# Nanobody design against Chromatiales bacterium rhodanese

Target, rhodanese (possibly a single domain of it): MKLKLGSKELVARAEREIETLTPGEVNERIGKEDVLLIDVRDYRELKKEGKIAGSINVPRGLLEFWIDPDSPYYKDFFDQAEEIIFHCALGLRSALAAQTVRKMGFENVSHMGGGFSQWVEDIGQVESVEK

Starting nanobody binder, numbered sequentially along the chain: QVQLVESGGGLVQAGDSLRLACAASGITFSNADMGWFRQAPGKEREYIARILAFTDRTYYADSVKGRYTISRDNAKNTAYLQMNSLKPEDTANYYCAAIGLADYDGGLFLEYYWGQGTQVTVSS

Predicted complex (target, then binder):
């Protein structure tokens, strides 16, 4: 199969449209009440690798339905958000998530470059997730 | 079978430069983030630098920022670490790492692959 547009180019386009933060920049922001840190990884990744304290797991495949207030699947923790920061394992899925949410009309959105794996190196704060 | 082979280490004097290389096989190199770590005797392994596969963004530990440059050549399946203005405290065994997502049991999980290390010794 030959695609017209591959995942590497999709991520590059997303990062040209949205802001990419370092783990240090994310760490400075996540203490604020109106900032949501959204982890778009599969829950099994959280169980194995842990999570960033205060992050909320919104799996990538559910995001558009959980964030839409007109959807029957809407999650009310989005009510308080004035800024949303997305992350995943490596910073690929989160770039696409941020781009999608911006296209849906939420302007103050960014993602963490290097993802959870870079967070472990730069910050190191990791919370265990129980089954 | 993923293999990472570091090279370019050696004995140098303070102020010198060295360039380390990490040749990778058994992975799709263009999809893996590449990193460098070091371990001095009696100390824990220390993160040094990382270059992202898809965006080429680079990250550095504060201890080496401004002196070290990480790069990659996807055509040669090789990552590099250019080390300038070397100091005796940079003496360590330097390890290359490849970081990606592995598909286990239908899920995606972080997977780290490590090289064997190459020794860098900086004399005063």
């Amino acid at each position: 199969m030959k695609l017209k547009l591959g995942s590497k180019e999709l991520v590059a386009r997303a990062e040209r449209e949205i802001e990419t933060l370092t783990p240090g920049e994310v760490n400075e922001r996540i203490g604020k009440e109106d900032v949501l840190l959204i982890d778009v990884r599969d829950y099994r990744e959280l169980k194995k690798e842990g999570k960033i304290a205060g992050s909320i797991n919104v799996p990538r495949g559910l995001l558009e339905f959980w964030i839409d207030p007109d959807s029957p699947y809407y999650k009310d923790f989005f009510d308080q958000a004035e800024e949303i920061i997305f992350h995943c394992a490596l910073g690929l899925r989160s770039a696409l998530a941020a781009q999608t949410v911006r296209k849906m009309g939420f302007e103050n959105v960014s993602h963490m470059g290097g993802g959870f794996s870079q967070w472990v190196e730069d910050i190191g704060q990791v919370e265990s997730v129980e089954k | 079978q993923v293999q990472l082979v570091e090279s370019g280490g050696g004995l140098v004097q303070a102020g010198d430069s060295l360039r380390l290389a990490c040749a990778a096989s058994g992975i799709t190199f263009s999809n893996a983030d590449m990193g460098w770590f070091r371990q001095a005797p009696g100390k824990e392994r220390e993160y040094i630098a990382r270059i992202l596969a898809f965006t080429d963004r680079t990250y550095y530990a504060d201890s080496v920022k401004g002196r070290y440059t990480i790069s990659r050549d996807n055509a040669k399946n090789t990552a590099y670490l250019q080390m300038n203005s070397l100091k005796p405290e940079d003496t360590a065994n330097y390890y290359c790492a490849a970081i990606g997502l592995a598909d286990y049991d239908g899920g995606l999980f972080l997977e780290y692959y490590w090289g064997q290390g190459t020794q860098v010794t900086v004399s005063s």

All structures and binding effects here were computational predictions, not experimental measurements.

## Step 1: threonine 55 to histidine, arginine 57 to asparagine, phenylalanine 109 to asparagine

Predicted affinity fell sharply against the starting design, the initial reference, and the binder could not be placed reliably. Its CDR2 Arg57 had formed a salt bridge with target Glu15 and a hydrogen bond to Thr20, while Thr55 grazed target Val11 and Glu15. In CDR3, Phe109 had rested against target Arg44, Glu45 and Lys48. Asparagine probably replaced neither the charge nor the broad ring.

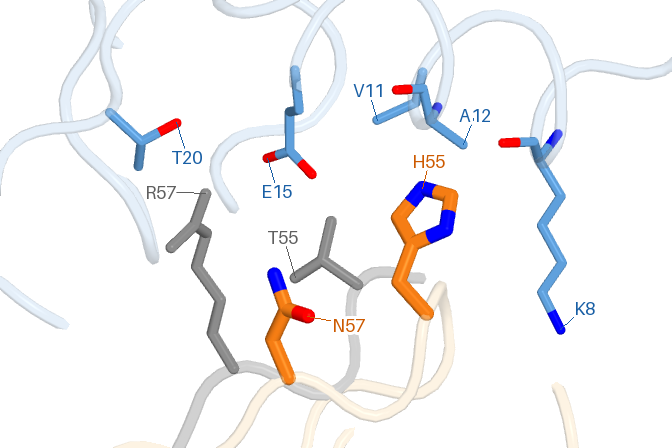
Threonine 55 to histidine and arginine 57 to asparagine near target Val11, Glu15 and Thr20, with old side chains gray, new ones orange and target residues blue. The close-ups each come from a single predicted structure, whose polar contacts are dashed; some don't hold up in repeat predictions, and the text doesn't count them.

## Step 2: leucine 110 to lysine

The calculation strongly disfavored this substitution and gave no dependable binding pose. The binder's Leu110, in CDR3, had nestled among target Glu49, Ala89, Leu90 and Ser117. Burying a charge in that partly nonpolar site was probably costly, even with a glutamate nearby.

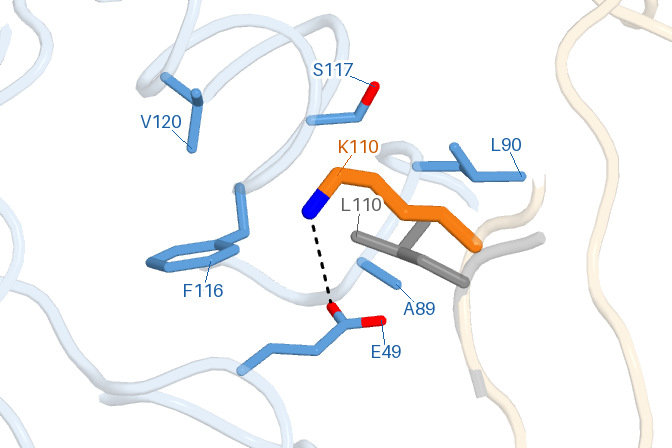
Leucine 110 to lysine among target Glu49, Ala89, Leu90 and Ser117.

## Step 3: glycine 107 to alanine

Predicted affinity increased, and this design became the reference. Where the CDR3 glycine had only brushed target Arg44, alanine packed against it. The binder's Leu110 gained a backbone hydrogen bond to target Glu49, while Gly106 lost one to target Arg44. The added methyl may have both filled a gap and restrained the loop.

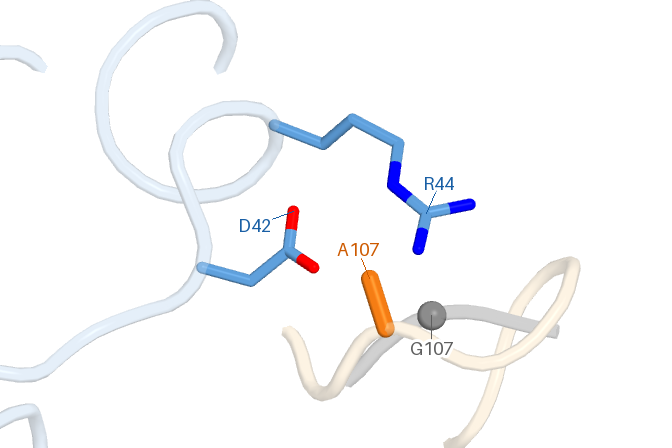
Glycine 107 to alanine beside target Asp42 and Arg44.

## Step 4: leucine 52 to isoleucine, alanine 53 to serine, leucine 101 to alanine

This variant ranked far worse than the reference, with its placement uncertain. The binder's Leu52 had lain against target Gly114, Ala53 had skimmed target Lys8, and Leu101 had covered target Leu90. Shortening Leu101 plausibly removed hydrophobic packing, although the CDR2 substitutions could also have contributed.

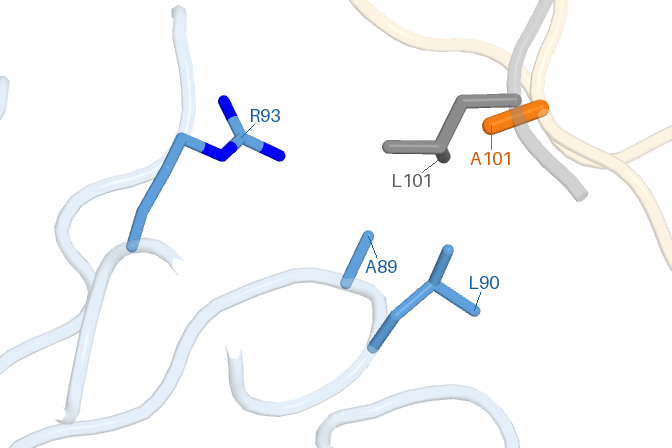
Leucine 101 to alanine near target Ala89, Leu90 and Arg93.

## Step 5: leucine 52 to tyrosine, tyrosine 59 to glutamate, phenylalanine 109 to tyrosine, leucine 110 to tryptophan

Predicted affinity decreased steeply, and no trustworthy complex emerged. The binder's Tyr59, in CDR2, had hydrogen-bonded to the backbone of target Gly113 and leaned on Gln118. Glutamate offered neither its ring nor its hydroxyl donor. The other substitutions enlarged side chains already packed against the target, possibly crowding the interface.

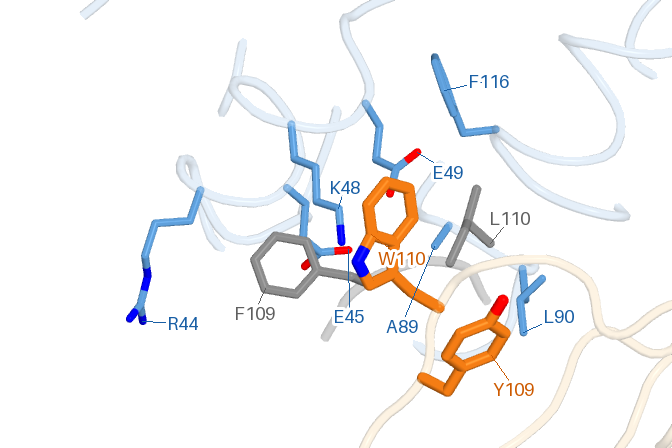
Leucine 110 to tryptophan and phenylalanine 109 to tyrosine, overlaid on the reference pose near target Arg44, Glu49 and Leu90.

## Step 6: aspartate 33 to leucine, tyrosine 59 to valine, leucine 101 to isoleucine, glycine 106 to arginine

The combination ranked far lower and lacked a reliable pose. Valine could not supply the hydrogen bond from binder Tyr59 to target Gly113, and Arg106 risked repulsion from target Arg44. Binder positions 33 and 101 both altered the surface facing target Leu90. Any of these might have mattered.

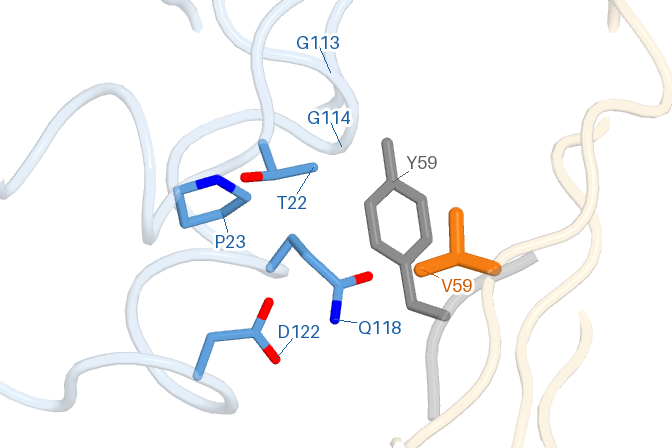
Tyrosine 59 to valine near target Gly113 and Gln118.

## Step 7: alanine 53 to proline, tyrosine 59 to glutamate, tyrosine 112 to asparagine

These substitutions were heavily disfavored by the calculation, which left the binder's position unresolved. Its Ala53 had only lightly touched target Lys8, as had Tyr112 with target Ser117 and Glu121. Losing Tyr59 again was a likely cause, though proline may also have distorted CDR2.

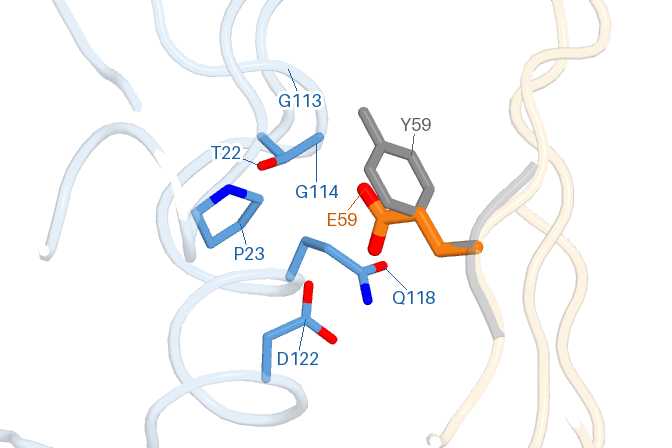
Tyrosine 59 to glutamate, overlaid on the reference pose near target Gly113 and Gln118.

## Step 8: arginine 57 to threonine, glycine 100 to valine, alanine 102 to glycine, leucine 108 to glycine

Predicted affinity fell by a wide margin. The binder's Thr57 kept none of arginine's contacts with target Glu15 and Thr20, and Gly108 gave up light contact with target Glu45 and Arg93. Val100, like glycine, merely grazed target Leu90, and position 102 stayed clear of the target. The new glycines may also have loosened CDR3.

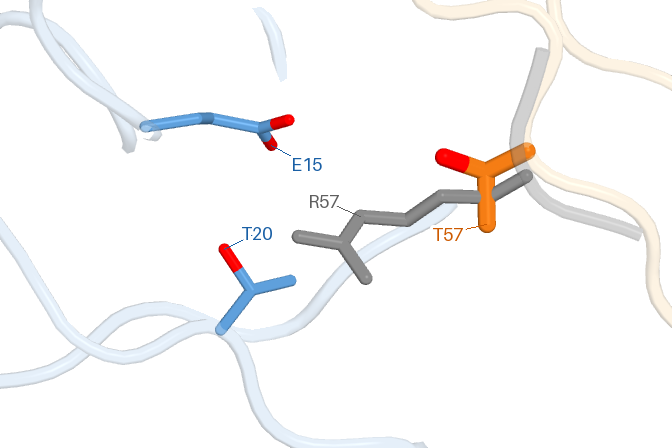
Arginine 57 to threonine opposite target Glu15 and Thr20.

## Step 9: leucine 108 to proline

The proline variant ranked lower. It packed on target Glu45, whereas the binder's leucine had just brushed Glu45 and Arg93. The contacts did not explain the decline; proline may have strained the CDR3 backbone.

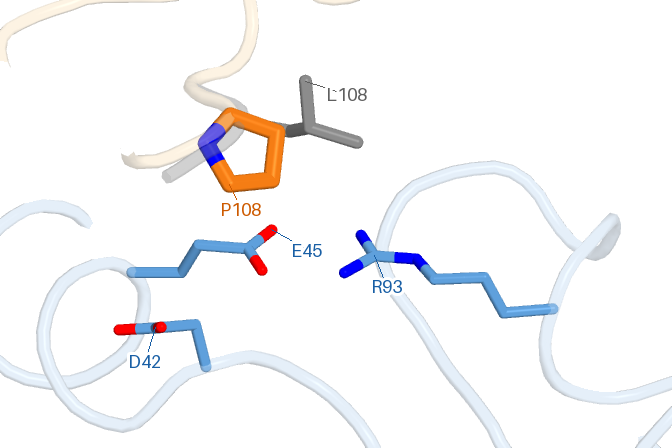
Leucine 108 to proline near target Asp42, Glu45 and Arg93.

## Step 10: arginine 57 to threonine

Made alone, this substitution decreased predicted affinity. The binder lost its salt bridge to target Glu15 and its hydrogen bond and packing with Thr20, presumably because threonine was short and uncharged. The smaller drop than in step 8 suggested that the CDR3 substitutions there had added a cost.

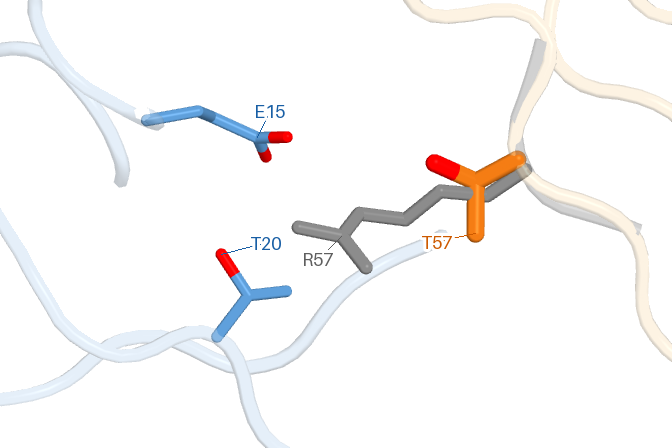
Arginine 57 to threonine alone, with target Glu15 and Thr20.

## Step 11: arginine 57 to histidine, tyrosine 104 to glutamate, aspartate 105 to glutamine

This design ranked worse. The binder's His57 hydrogen-bonded to target Glu15 but lost the salt bridge and the Thr20 contacts, again pointing to arginine's reach and charge. In CDR3, position 104 traded a glancing contact with target Lys48 for one with Arg44, and Gln105 retained the backbone hydrogen bond to target Arg44. Binder Leu110 no longer packed on target Ala89.

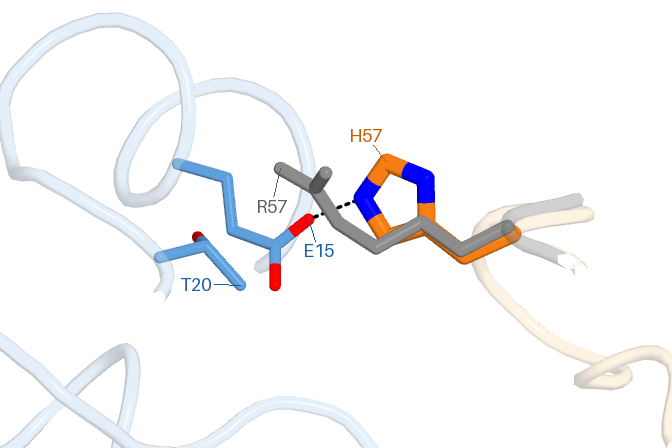
Arginine 57 to histidine facing target Glu15 and Thr20.

## Step 12: serine 30 to aspartate, glycine 100 to valine, aspartate 103 to proline

Predicted affinity rose, making this the new reference. Direct contacts explained little: CDR1 position 30 lost its faint contact with target Lys8, Val100 still only skimmed target Leu90, and Pro103 made no persistent contact. However, binder Gly106 regained its backbone hydrogen bond to target Arg44, so valine and proline may have helped shape CDR3.

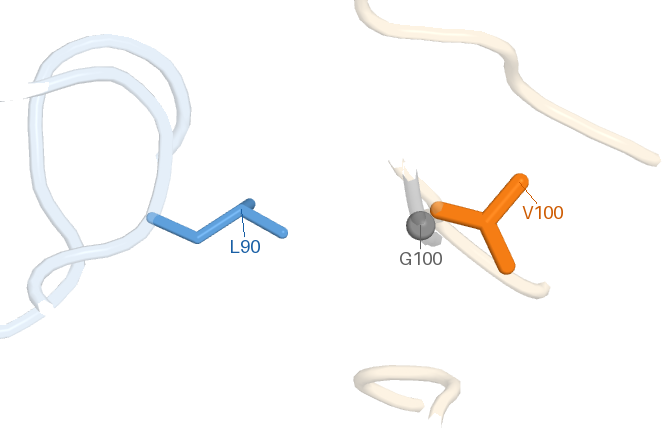
Glycine 100 to valine beside target Leu90.

## Step 13: aspartate 33 to tryptophan, arginine 50 to tyrosine, phenylalanine 109 to leucine, tyrosine 112 to serine

The variant ranked far below the reference and had no credible pose. By now the binder's Arg50, in CDR2, hydrogen-bonded to target Ser117 and Gln118 and formed a salt bridge with Glu121, which also accepted a hydrogen bond from binder Tyr112. Tyrosine and serine probably could not sustain this network. Added bulk near target Leu90 and removal of the Phe109 ring were further possible costs.

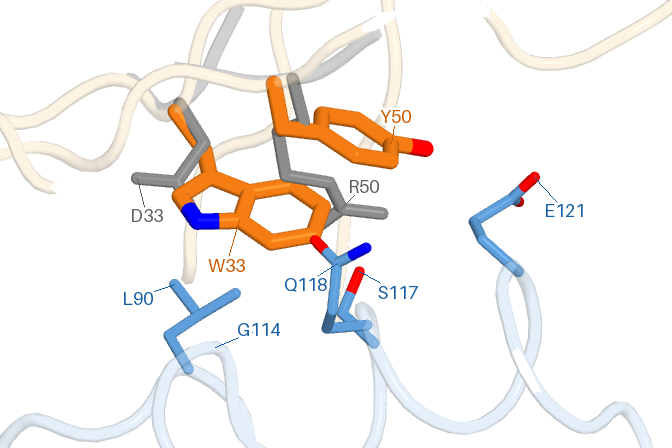
Arginine 50 to tyrosine and aspartate 33 to tryptophan near target Leu90, Ser117, Gln118 and Glu121.

## Step 14: threonine 28 to isoleucine, asparagine 31 to phenylalanine, alanine 53 to leucine, tyrosine 104 to glutamate

The calculation favored this set, which was carried forward as the reference. The binder's Leu53 reached target Leu92, a hydrophobic match, where alanine had only grazed Lys8. Glu104 formed a salt bridge with target Lys48 where tyrosine had made no lasting contact. In CDR1, Phe31 brushed target Ser7 and Ile28 made no stable contact. Binder Tyr59 also gained packing on target Thr22 and Pro23. No substitution could be credited individually, and Glu104 had not formed this bridge in step 11.

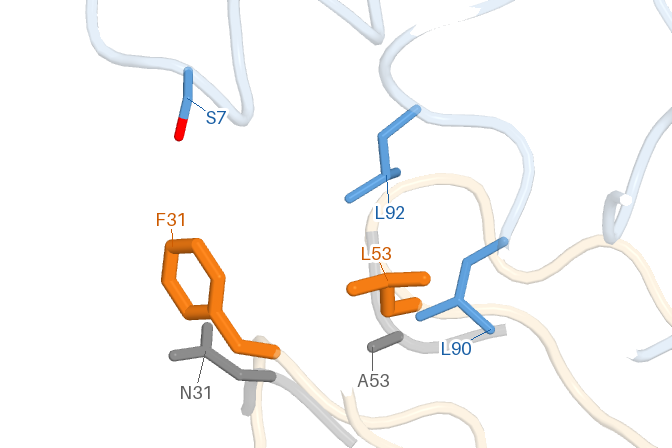
Alanine 53 to leucine and asparagine 31 to phenylalanine near target Ser7, Leu90 and Leu92.

## Step 15: leucine 52 to glutamate, leucine 53 to isoleucine, leucine 101 to phenylalanine, aspartate 105 to asparagine

Predicted affinity decreased greatly. The binder's Ile53 kept the packing on target Leu92, and Phe101 kept that on Ala89 and Leu90. Glu52 and Tyr59 gained hydrogen bonds to the backbone of target Gly114, and Leu108 gained packing on target Asp42. But Asn105 lost the backbone bond to target Arg44, Arg50 lost its bonds to target Glu121 and the Ser117 backbone, and Arg57 lost its hydrogen bond to target Thr20. These losses apparently outweighed the gains.

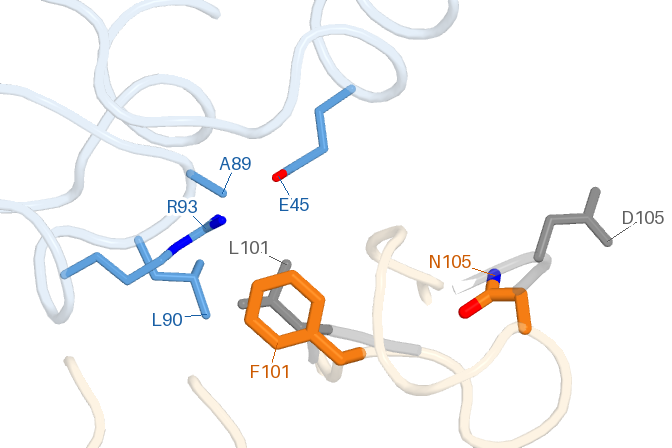
Leucine 101 to phenylalanine and aspartate 105 to asparagine near target Glu45, Ala89, Leu90 and Arg93.

## Step 16: phenylalanine 31 to isoleucine, threonine 55 to asparagine, phenylalanine 109 to leucine, tyrosine 112 to phenylalanine

This variant ranked much worse, and its binding mode was uncertain. The binder's Phe112 lacked the hydroxyl that had bonded to target Glu121, and Leu109 offered less surface to target Arg44, Glu45 and Lys48. Thr55 had packed on target Glu15, while Phe31 had been marginal. The individual effects could not be separated.

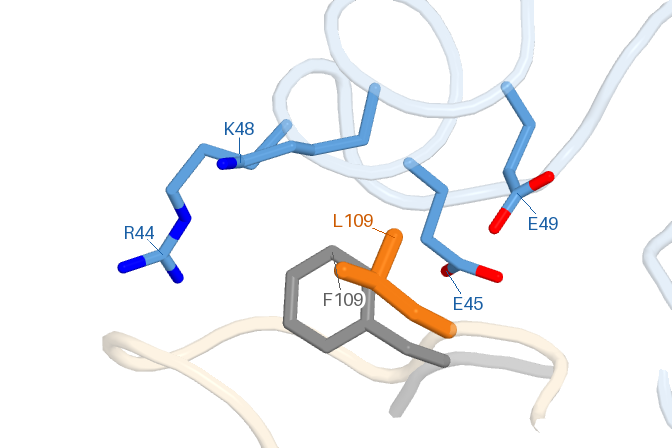
Phenylalanine 109 to leucine near target Arg44, Glu45, Lys48 and Glu49.

## The resulting design and the target's preferences

The best design combined the substitutions of steps 3, 12 and 14. It ranked far higher than the start, with a confidently modelled interface in which binder Asp30 also formed a salt bridge with target Lys8.

Final sequence: QVQLVESGGGLVQAGDSLRLACAASGIIFDFADMGWFRQAPGKEREYIARILLFTDRTYYADSVKGRYTISRDNAKNTAYLQMNSLKPEDTANYYCAAIVLAPEDGALFLEYYWGQGTQVTVSS

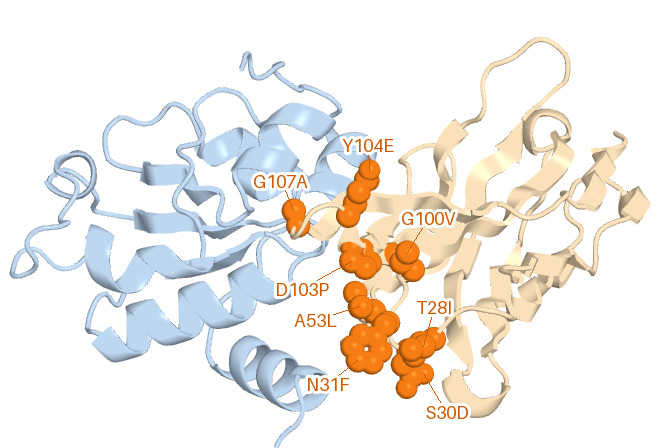
The whole final complex, with the target pale blue, the binder pale orange and substituted side chains as orange spheres.

Single substitutions gave the clearest lessons. The predictions favored a long, positive arginine at binder position 57 for target Glu15 and Thr20, a nonpolar leucine at 110 by target Ala89 and Leu90, and a small alanine at 107 against target Arg44. They disfavored threonine at 57, lysine at 110 and proline at 108.

Less directly, they favored keeping the binder's Arg50 and the Tyr112 hydroxyl for the target's Ser117, Gln118 and Glu121 patch, along with aromatic rings at 59 and 109. Every variant replacing one of these ranked far lower, though always alongside other substitutions. Framework Phe37 and Tyr47 also packed on target Glu121 but were never varied.

The favored design further placed hydrophobic Leu53, Phe54 and Leu101 over target Leu92, Val11 and Leu90, and acidic residues at 30 and 104 opposite target lysines. Overall, the predictions favored modest additions that preserved the arginine contacts and CDR3's backbone hydrogen bonds, and disfavored trading those for new contacts.